Biochemist: The target is a TIGR02444 family protein from Vibrio: MQNNYHGNVNLLLLLRWLDEQQVIFQEQDWHLVQGCLGRSETLLHSYRELRRHLKAQVNDALYREALQFELQLEKQQQSDLVDCVNSLKLVKNDGEPLTLRYCRQLGGEHLQQAFSIPVPNIQYP

The starting design is a 65-residue minibinder: NIYDQFFDFLRSAVYILYRIALAILNSGGDDDREDELEAYFQEYLENSDDEEDFYSFIADIFDAQ

Predicted complex (target, then binder):
């Protein structure tokens, strides 16, 4: 059943990066990667709920401070995931992309084509 | 070295996030939020100070799944 579990943006970004490098971690390592998300994901999910509640209660300046702190938590999770994957054996991926496997785990396989879109070389301001 | 380059990749990842979020909203038939997503993306491209706004909007779309 797809319910309140959501895709993790930072894991998805990391998996897309691995797909672009044509590498994969082994199937048995999925539980290690999900475990690396564990506590930080619970905290981030709870913080986002608090931040959404605060939006109607605080002025724009304070709300922006809350968003800035949220971004710091996101970047910390990215770093944690990189450390986690750094401890795994990566091998050449001759099969399905990791992002497709992740979408299947979430029950969102109908989104498959969005994950296969090439990354353009966008320059950022 | 794959790990050293991940953080450089994140700067280019904004388009990926935009496209995936758009696919999620499109599958749910949420045209109003699709227009809002496009506006956030365009504002982010024009002004890097809006990174936290864009990222939080994306995260909220993912949370709703």
């Amino acid at each position: 059943m797809q319910n309140n579990y959501h895709g993790n943006v930072n894991l998805l970004l990391l998996l897309r990066w691995l797909d672009e490098q044509q590498v994969i971690f082994q199937e048995q390592d999925w539980h290690l990667v999900q475990g690396c998300l564990g506590r930080s994901e619970t905290l981030l999910h709870s913080y986002r709920e608090l931040r959404r509640h605060l939006k109607a209660q605080v002025n724009d300046a304070l709300y922006r401070e809350a968003l800035q702190f949220e971004l710091q938590l996101e970047k910390q999770q990215q770093s944690d995931l990189v450390d986690c994957v750094n401890s795994l054996k990566l091998v050449k991926n001759d099969g399905e992309p990791l992002t497709l496997r992740y979408c299947r785990q979430l029950g969102g396989e109908h989104l498959q084509q969005a994950f296969s879109i090439p990354v353009p070389n966008i320059q950022y301001p | 070295n794959i790990y050293d380059q991940f953080f450089d990749f994140l700067r280019s990842a904004v388009y990926i996030l935009y496209r995936i979020a758009l696919a999620i909203l499109n599958s749910g038939g949420d045209d109003d939020r699709e227009d809002e997503l496009e506006a956030y993306f365009q504002e982010y491209l024009e002004n890097s100070d809006d990174e936290e706004d864009f990222y939080s909007f994306i995260a909220d779309i993912f949370d709703a799944q």

How does it sit?

Structural biologist: Its first helix lays nonpolar side chains against the target's Leu13, Trp17 and Val82. Its third helix sets acidic residues opposite the target's Arg48, Arg51, Arg52, Arg64 and Lys75. Every structure and binding effect we discuss is computed, not measured.

Biochemist: The first candidate has phenylalanine in place of Ile16, a first-helix residue touching the target's Val119. Tell me whether predicted binding is better or worse.

Structural biologist: Better. Phe16 lies against the target's Leu12 and Arg16 instead, where a broad ring probably covers more nonpolar surface. This becomes the parent, the best design so far, on which further swaps are made.

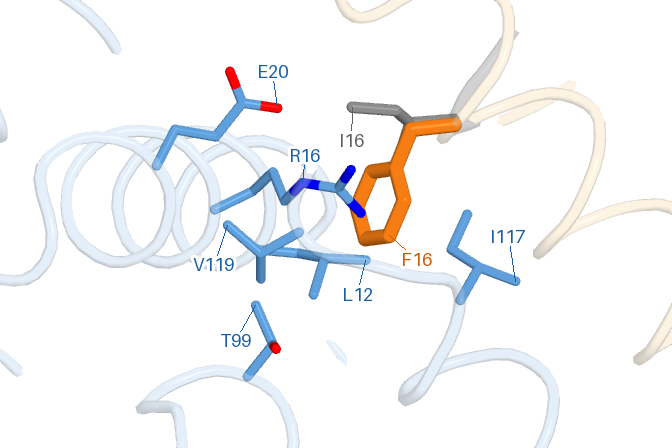
Phenylalanine in place of Ile16 near target Leu12, Arg16 and Val119, with the old side chain gray, the new one orange and target residues blue. Each close-up shows one of several predicted models, with close polar atoms joined by dashes; a bond that most other predictions lack is treated as absent in the text.

Biochemist: In the third helix, Asp63 forms salt bridges with the target's Arg48 and Arg52. Does glutamate there retain, exceed or fall short of the parent's predicted binding?

Structural biologist: It exceeds it. Glu63 keeps both bridges and adds a hydrogen bond to the target's His45. The extra reach seems to outweigh approaching the target's like-charged Glu41. Glu63 is carried forward.

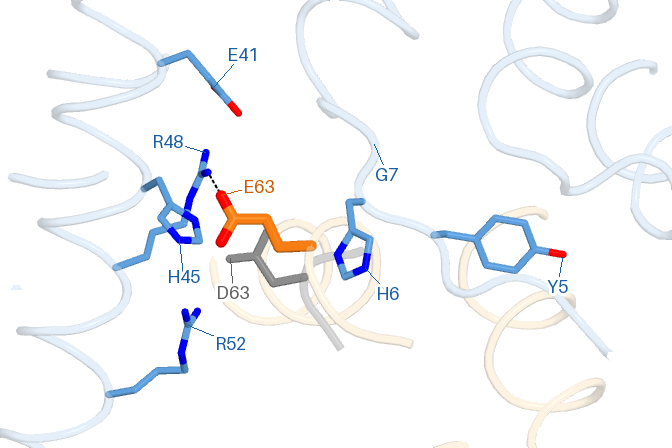
Glutamate in place of Asp63, with target Glu41, His45, Arg48 and Arg52.

Biochemist: Next come valine in place of Ile20, which contacts the target's Leu12, Ala114 and Phe115, and lysine in place of Ser27, which grazes its His110 and Leu111. True or false: the pair is predicted to favor binding.

Structural biologist: True, and both join the parent. Val20 still meets Leu12 and Phe115, while Lys27 rests against His110 and hydrogen-bonds to the target's Gly107 backbone. Lysine's length may help, but neither swap is assessed alone.

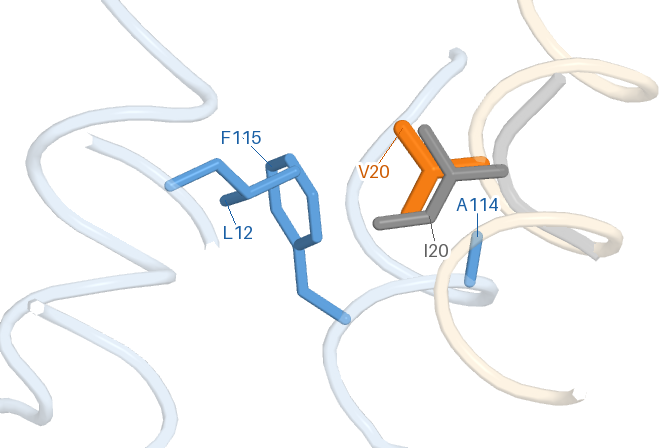
Valine in place of Ile20, with target Leu12, Ala114 and Phe115.

Biochemist: Take glutamine in place of Glu63, the partner of the target's His45, Arg48 and Arg52. Is modelled binding better or worse?

Structural biologist: Worse, so Glu63 stays. Glutamine still touches His45 and hydrogen-bonds to Arg48, but both salt bridges go. Since the shapes are so similar, the charge is probably what matters.

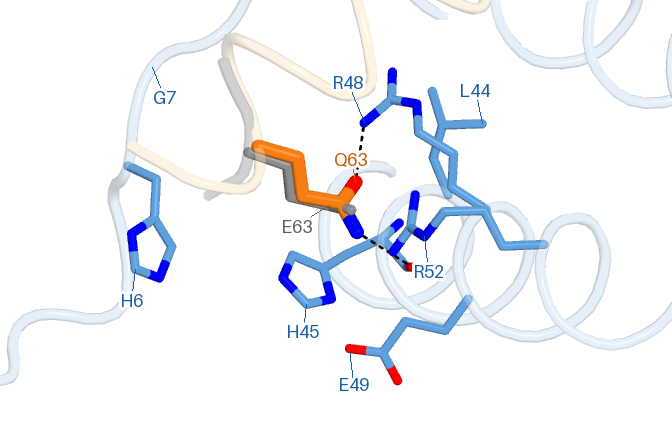
Glutamine in place of Glu63, with target His45, Arg48 and Arg52.

Biochemist: Now tryptophan in place of Ile2, which touches the target's Trp17, Val82 and Asn86, and leucine in place of Phe62, which meets its Gly7, Val9 and Leu12. How does predicted binding compare with the parent's?

Structural biologist: It is about retained, and the parent stands. Leu62 keeps the same partners. Trp2 adds the target's Leu18, Val85 and Leu90 and a hydrogen bond to Asn86, but the binder's Tyr3 loses the target's Asp83. Gains and losses may cancel.

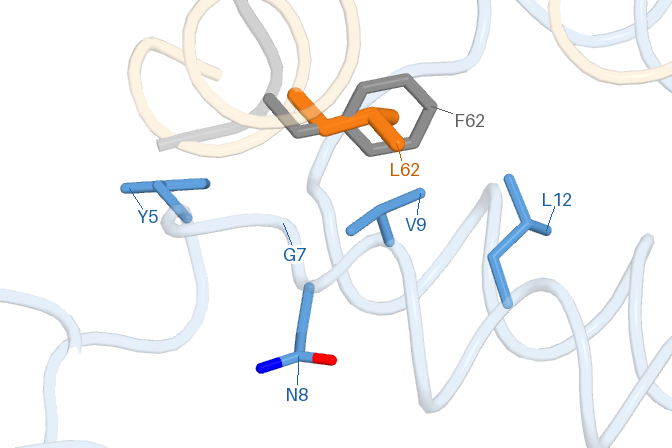
Leucine in place of Phe62, with target Gly7, Val9 and Leu12.

Biochemist: Consider leucine in place of Phe6, which sits against the target's Trp17, Gln78 and Val82, with glycine in place of Asn26, which has no steady partner. True or false: they should favor binding.

Structural biologist: False; they are predicted to disfavor it and are dropped. Leu6 makes no lasting contact, the binder's Ile2 and Tyr3 slip off Val82, and Gly26 only brushes the target's His110. The ring may anchor that end of the helix, though glycine could also destabilize the helix.

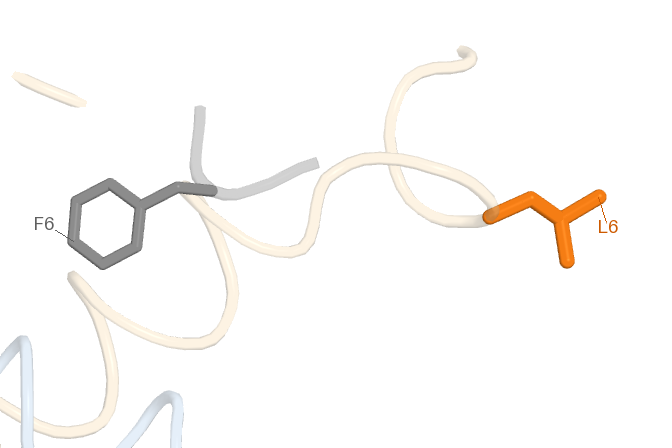
Leucine in place of Phe6, with the old binder laid onto the new pose and no target residue close enough to draw.

Biochemist: One candidate combines tryptophan in place of Tyr3, tyrosine in place of Leu17, valine in place of Ile24 and glutamate in place of Gln65. Tyr3 hydrogen-bonds to the target's Asp83, and Leu17 contacts its Val9 and Leu13. Ile24 skims its Leu111, and Gln65 its loop around His6. Better or worse in the prediction?

Structural biologist: Far worse, and none is kept. No reliable binding arrangement emerges, so there are no new contacts to read. Larger rings at positions 3 and 17 might crowd the interface, but no single swap can be blamed.

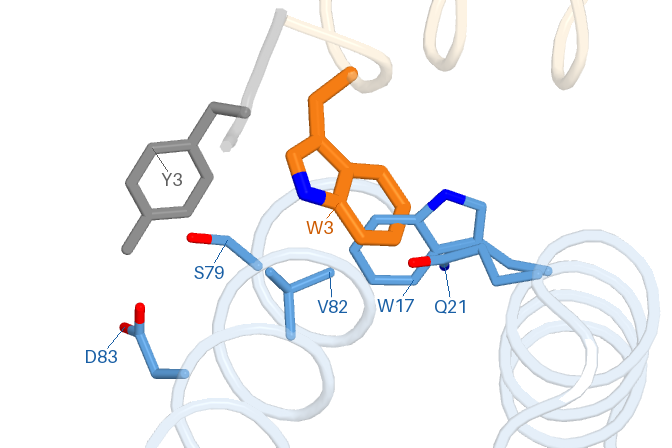
Tryptophan in place of Tyr3, laid onto the earlier design's pose, with target Ser79, Val82 and Asp83.

Biochemist: With histidine in place of Glu63, opposite the target's His45, Arg48 and Arg52, is the parent's computed binding retained, exceeded or missed?

Structural biologist: Missed by a wide margin, and the binder's placement becomes uncertain. Histidine is bulkier and lacks the negative charge, which presumably suits those arginines poorly. Glu63 remains.

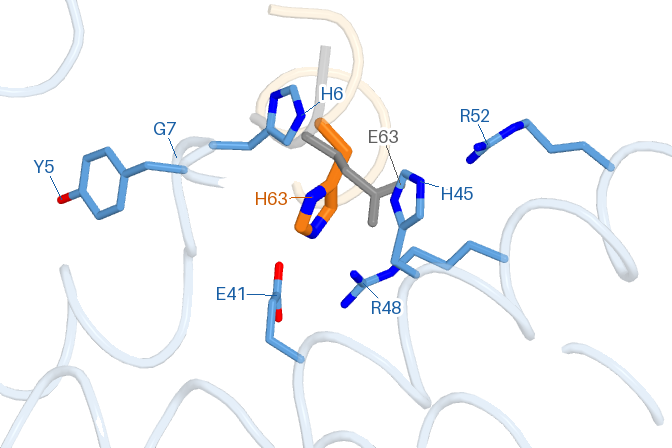
Histidine in place of Glu63, with target Glu41, His45, Arg48 and Arg52.

Biochemist: Another has lysine in place of Val20, serine in place of Ala23, methionine in place of Glu52 and valine in place of Ala59. On the target, Val20 contacts Leu12 and Phe115, and Ala23 lightly touches His110, Leu111 and Ala114. Glu52 meets Leu67, Gln68 and Leu71, and Ala59 meets Arg48. True or false: predicted binding benefits.

Structural biologist: False; it suffers badly, and the parent is unchanged. Lys20 loses Leu12, Ser23 only grazes Ala114, and Met52 keeps just Leu71, although Val59 gains the target's Val9. A charge in the greasy site at position 20 is one plausible cost among several.

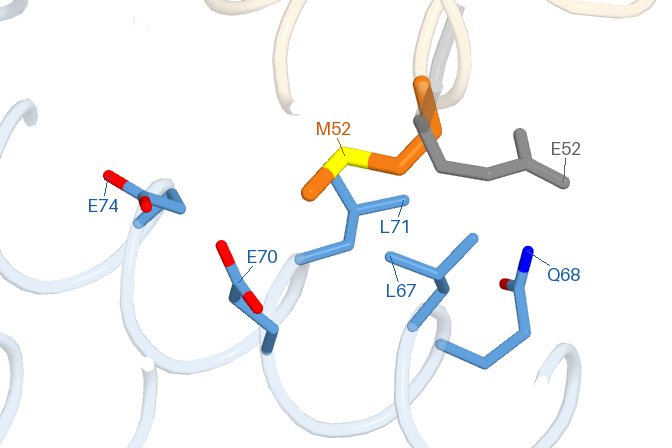
Methionine in place of Glu52, with target Leu67, Gln68 and Leu71.

Biochemist: Asp60 forms salt bridges with the target's Arg51 and Arg52. Does serine there leave modelled binding better or worse?

Structural biologist: Far worse, so Asp60 stays. Ser60 hardly reaches Arg52, and both bridges vanish. The binder's Ser56 picks up a hydrogen bond to Arg51, apparently a poor substitute for charge pairing.

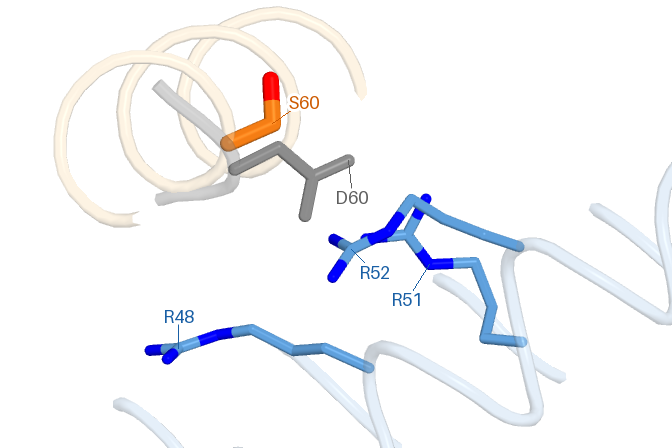
Serine in place of Asp60, with target Arg48, Arg51 and Arg52.

Biochemist: What about alanine in place of both Asp60 and Glu63, which between them engage the target's Arg48, Arg51 and Arg52? Does predicted binding match, exceed or fall short of the parent's?

Structural biologist: It falls far short, with no trustworthy placement on the target. That fits the single swaps: this arginine cluster seems to need both acids, and the parent keeps them.

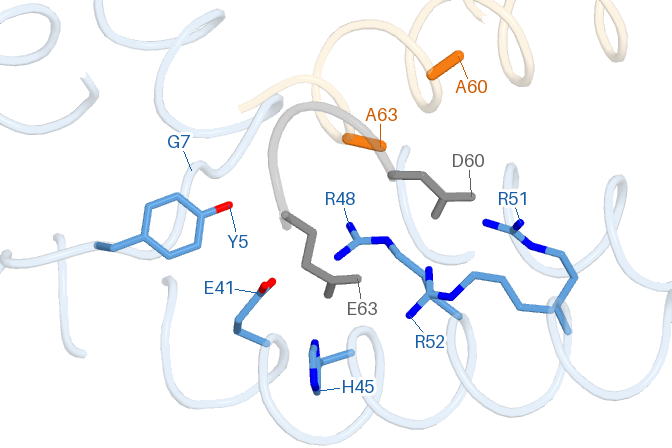
Alanine in place of Asp60 and Glu63, laid onto the earlier design's pose, with target Arg48, Arg51 and Arg52.

Biochemist: Try glutamate in place of Asp53, which pairs with the target's Arg64, and methionine in place of Phe62, beside its Gly7, Val9 and Leu12. True or false: these would favor predicted binding.

Structural biologist: True, and this is the new parent. Glu53 keeps the salt bridge, and Met62 keeps the same neighbors and the backbone hydrogen bond to Gly7. The contacts don't explain the gain or show which swap supplies it.

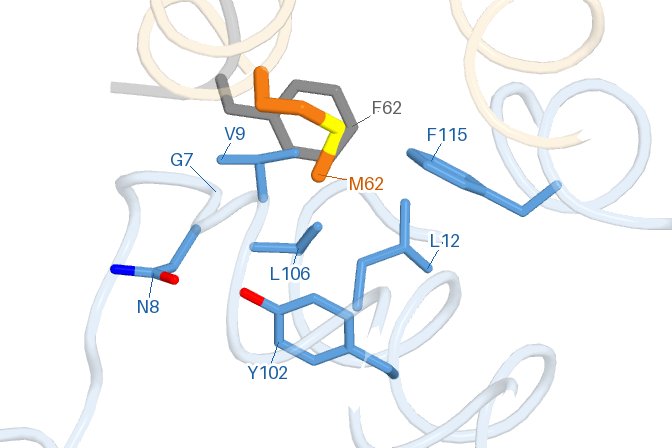
Methionine in place of Phe62, with target Gly7, Val9 and Leu12.

Biochemist: Phe16 now contacts the target's Leu12, Arg16 and Ile117. Tell me whether tyrosine there is expected to bind better or worse.

Structural biologist: Worse, so Phe16 stays. Tyrosine keeps those contacts and even hydrogen-bonds to the target's Phe115 backbone. Perhaps that bond doesn't repay the cost of stripping water from a hydroxyl in a largely nonpolar site.

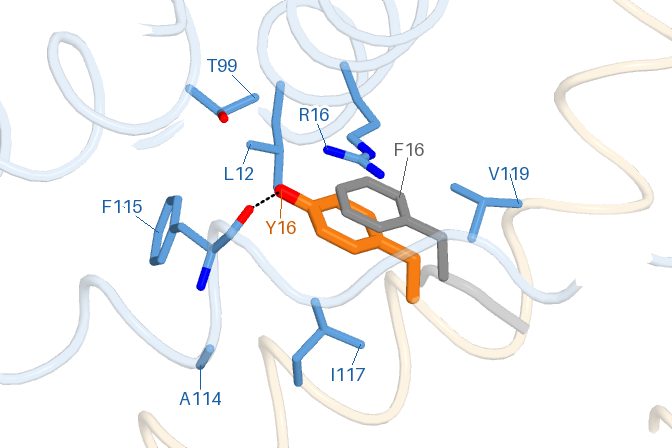
Tyrosine in place of Phe16, with target Leu12, Arg16, Phe115 and Ile117.

Biochemist: Next are valine in place of Leu10, glycine in place of Tyr15, methionine in place of Ile24 and tyrosine in place of Phe41. Leu10 touches the target's Leu13, and the others have no steady target contact. Is the parent's predicted binding retained, exceeded or missed?

Structural biologist: Exceeded, and all four are carried forward. Val10 keeps Leu13, Met24 reaches the target's Leu111, and the binder's Phe6 gains the target's Leu13 and Leu14. Gly15 and Tyr41 make no lasting contact. The first helix may seat more snugly, but the credit belongs to the set.

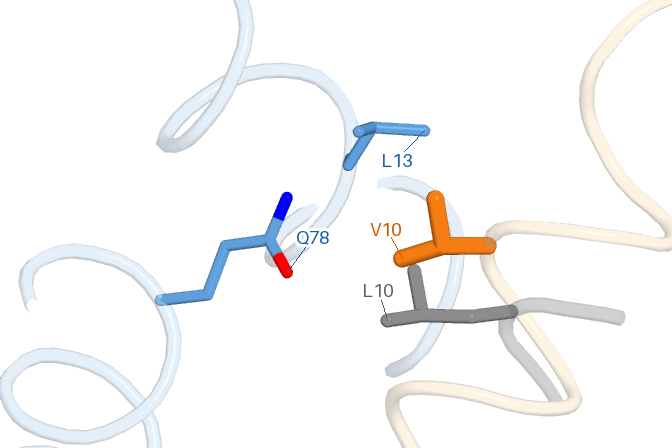
Valine in place of Leu10, with target Leu13 and Gln78.

Biochemist: Consider serine in place of Gln5, now without a steady partner, and alanine in place of Glu51, which touches the target's Leu71 and forms a salt bridge with its Lys75. True or false: modelled binding improves.

Structural biologist: False; it weakens, and neither is kept. Ala51 loses both partners, while Ser5 merely brushes the target's Trp17. The missing bridge is the likelier cause, though it isn't isolated.

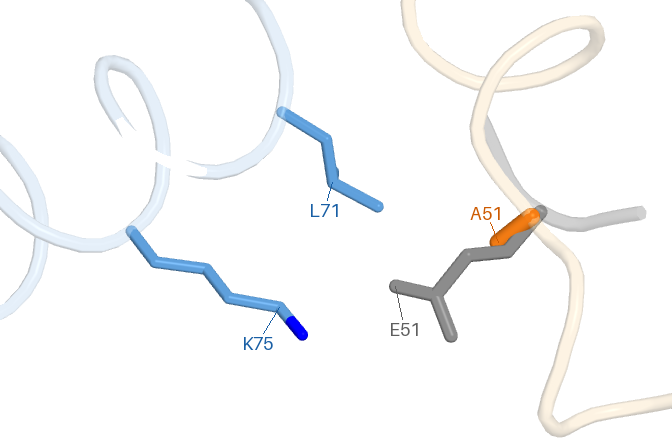
Alanine in place of Glu51, with target Leu71 and Lys75.

Biochemist: Asp4, in the first helix, has no stable contact with the target. Does arginine there make predicted binding better or worse?

Structural biologist: Neither; it looks about equal, so the parent stands. Arg4 finds no partner either, which probably explains why reversing the charge matters so little.

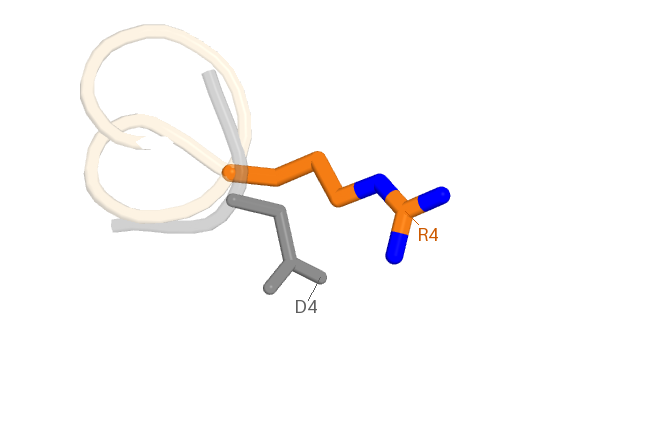
Arginine in place of Asp4, with no target residue close enough to draw.

Biochemist: Which design comes out best overall?

Structural biologist: The one carrying Val10, Gly15, Phe16, Val20, Met24, Lys27, Tyr41, Glu53, Met62 and Glu63. It is predicted to bind far better than the start, with a confidently modelled interface: NIYDQFFDFVRSAVGFLYRVALAMLNKGGDDDREDELEAYYQEYLENSDDEEEFYSFIADIMEAQ

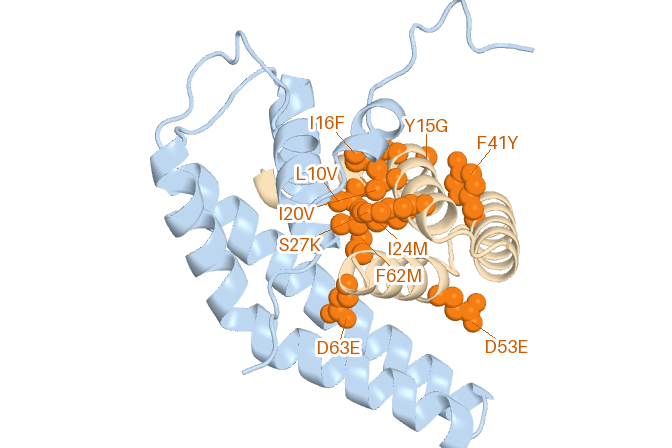
The whole final complex, with the target pale blue, the binder pale orange and side chains that differ from the start as orange spheres.

Biochemist: So what does this target want from a binder?

Structural biologist: The predictions favor acids on the third helix, most clearly Asp60 and Glu63 against the target's Arg48, Arg51 and Arg52, with glutamate preferred to aspartate at 63. The binder's Glu51 pairs with the target's Lys75, and Glu52 and Glu53 with its Arg64. Binder Tyr55, never varied, hydrogen-bonds to the target's Asn10 and Gln78.

They also favor a nonpolar face. That means phenylalanine at binder position 16, against the target's Leu12 and Arg16, and probably at 6, against its Trp17 and Val82. Aliphatic side chains at 10, 17, 20 and 62 cover the target's Val9, Leu12, Leu13 and Phe115, though the evidence for those comes from combined swaps.

By these predictions, avoid neutralizing the acids at 60 and 63 or adding a hydroxyl to the ring at 16, and be wary of a charge at 20 or of trimming Glu51. Extra contacts alone don't guarantee better predicted binding.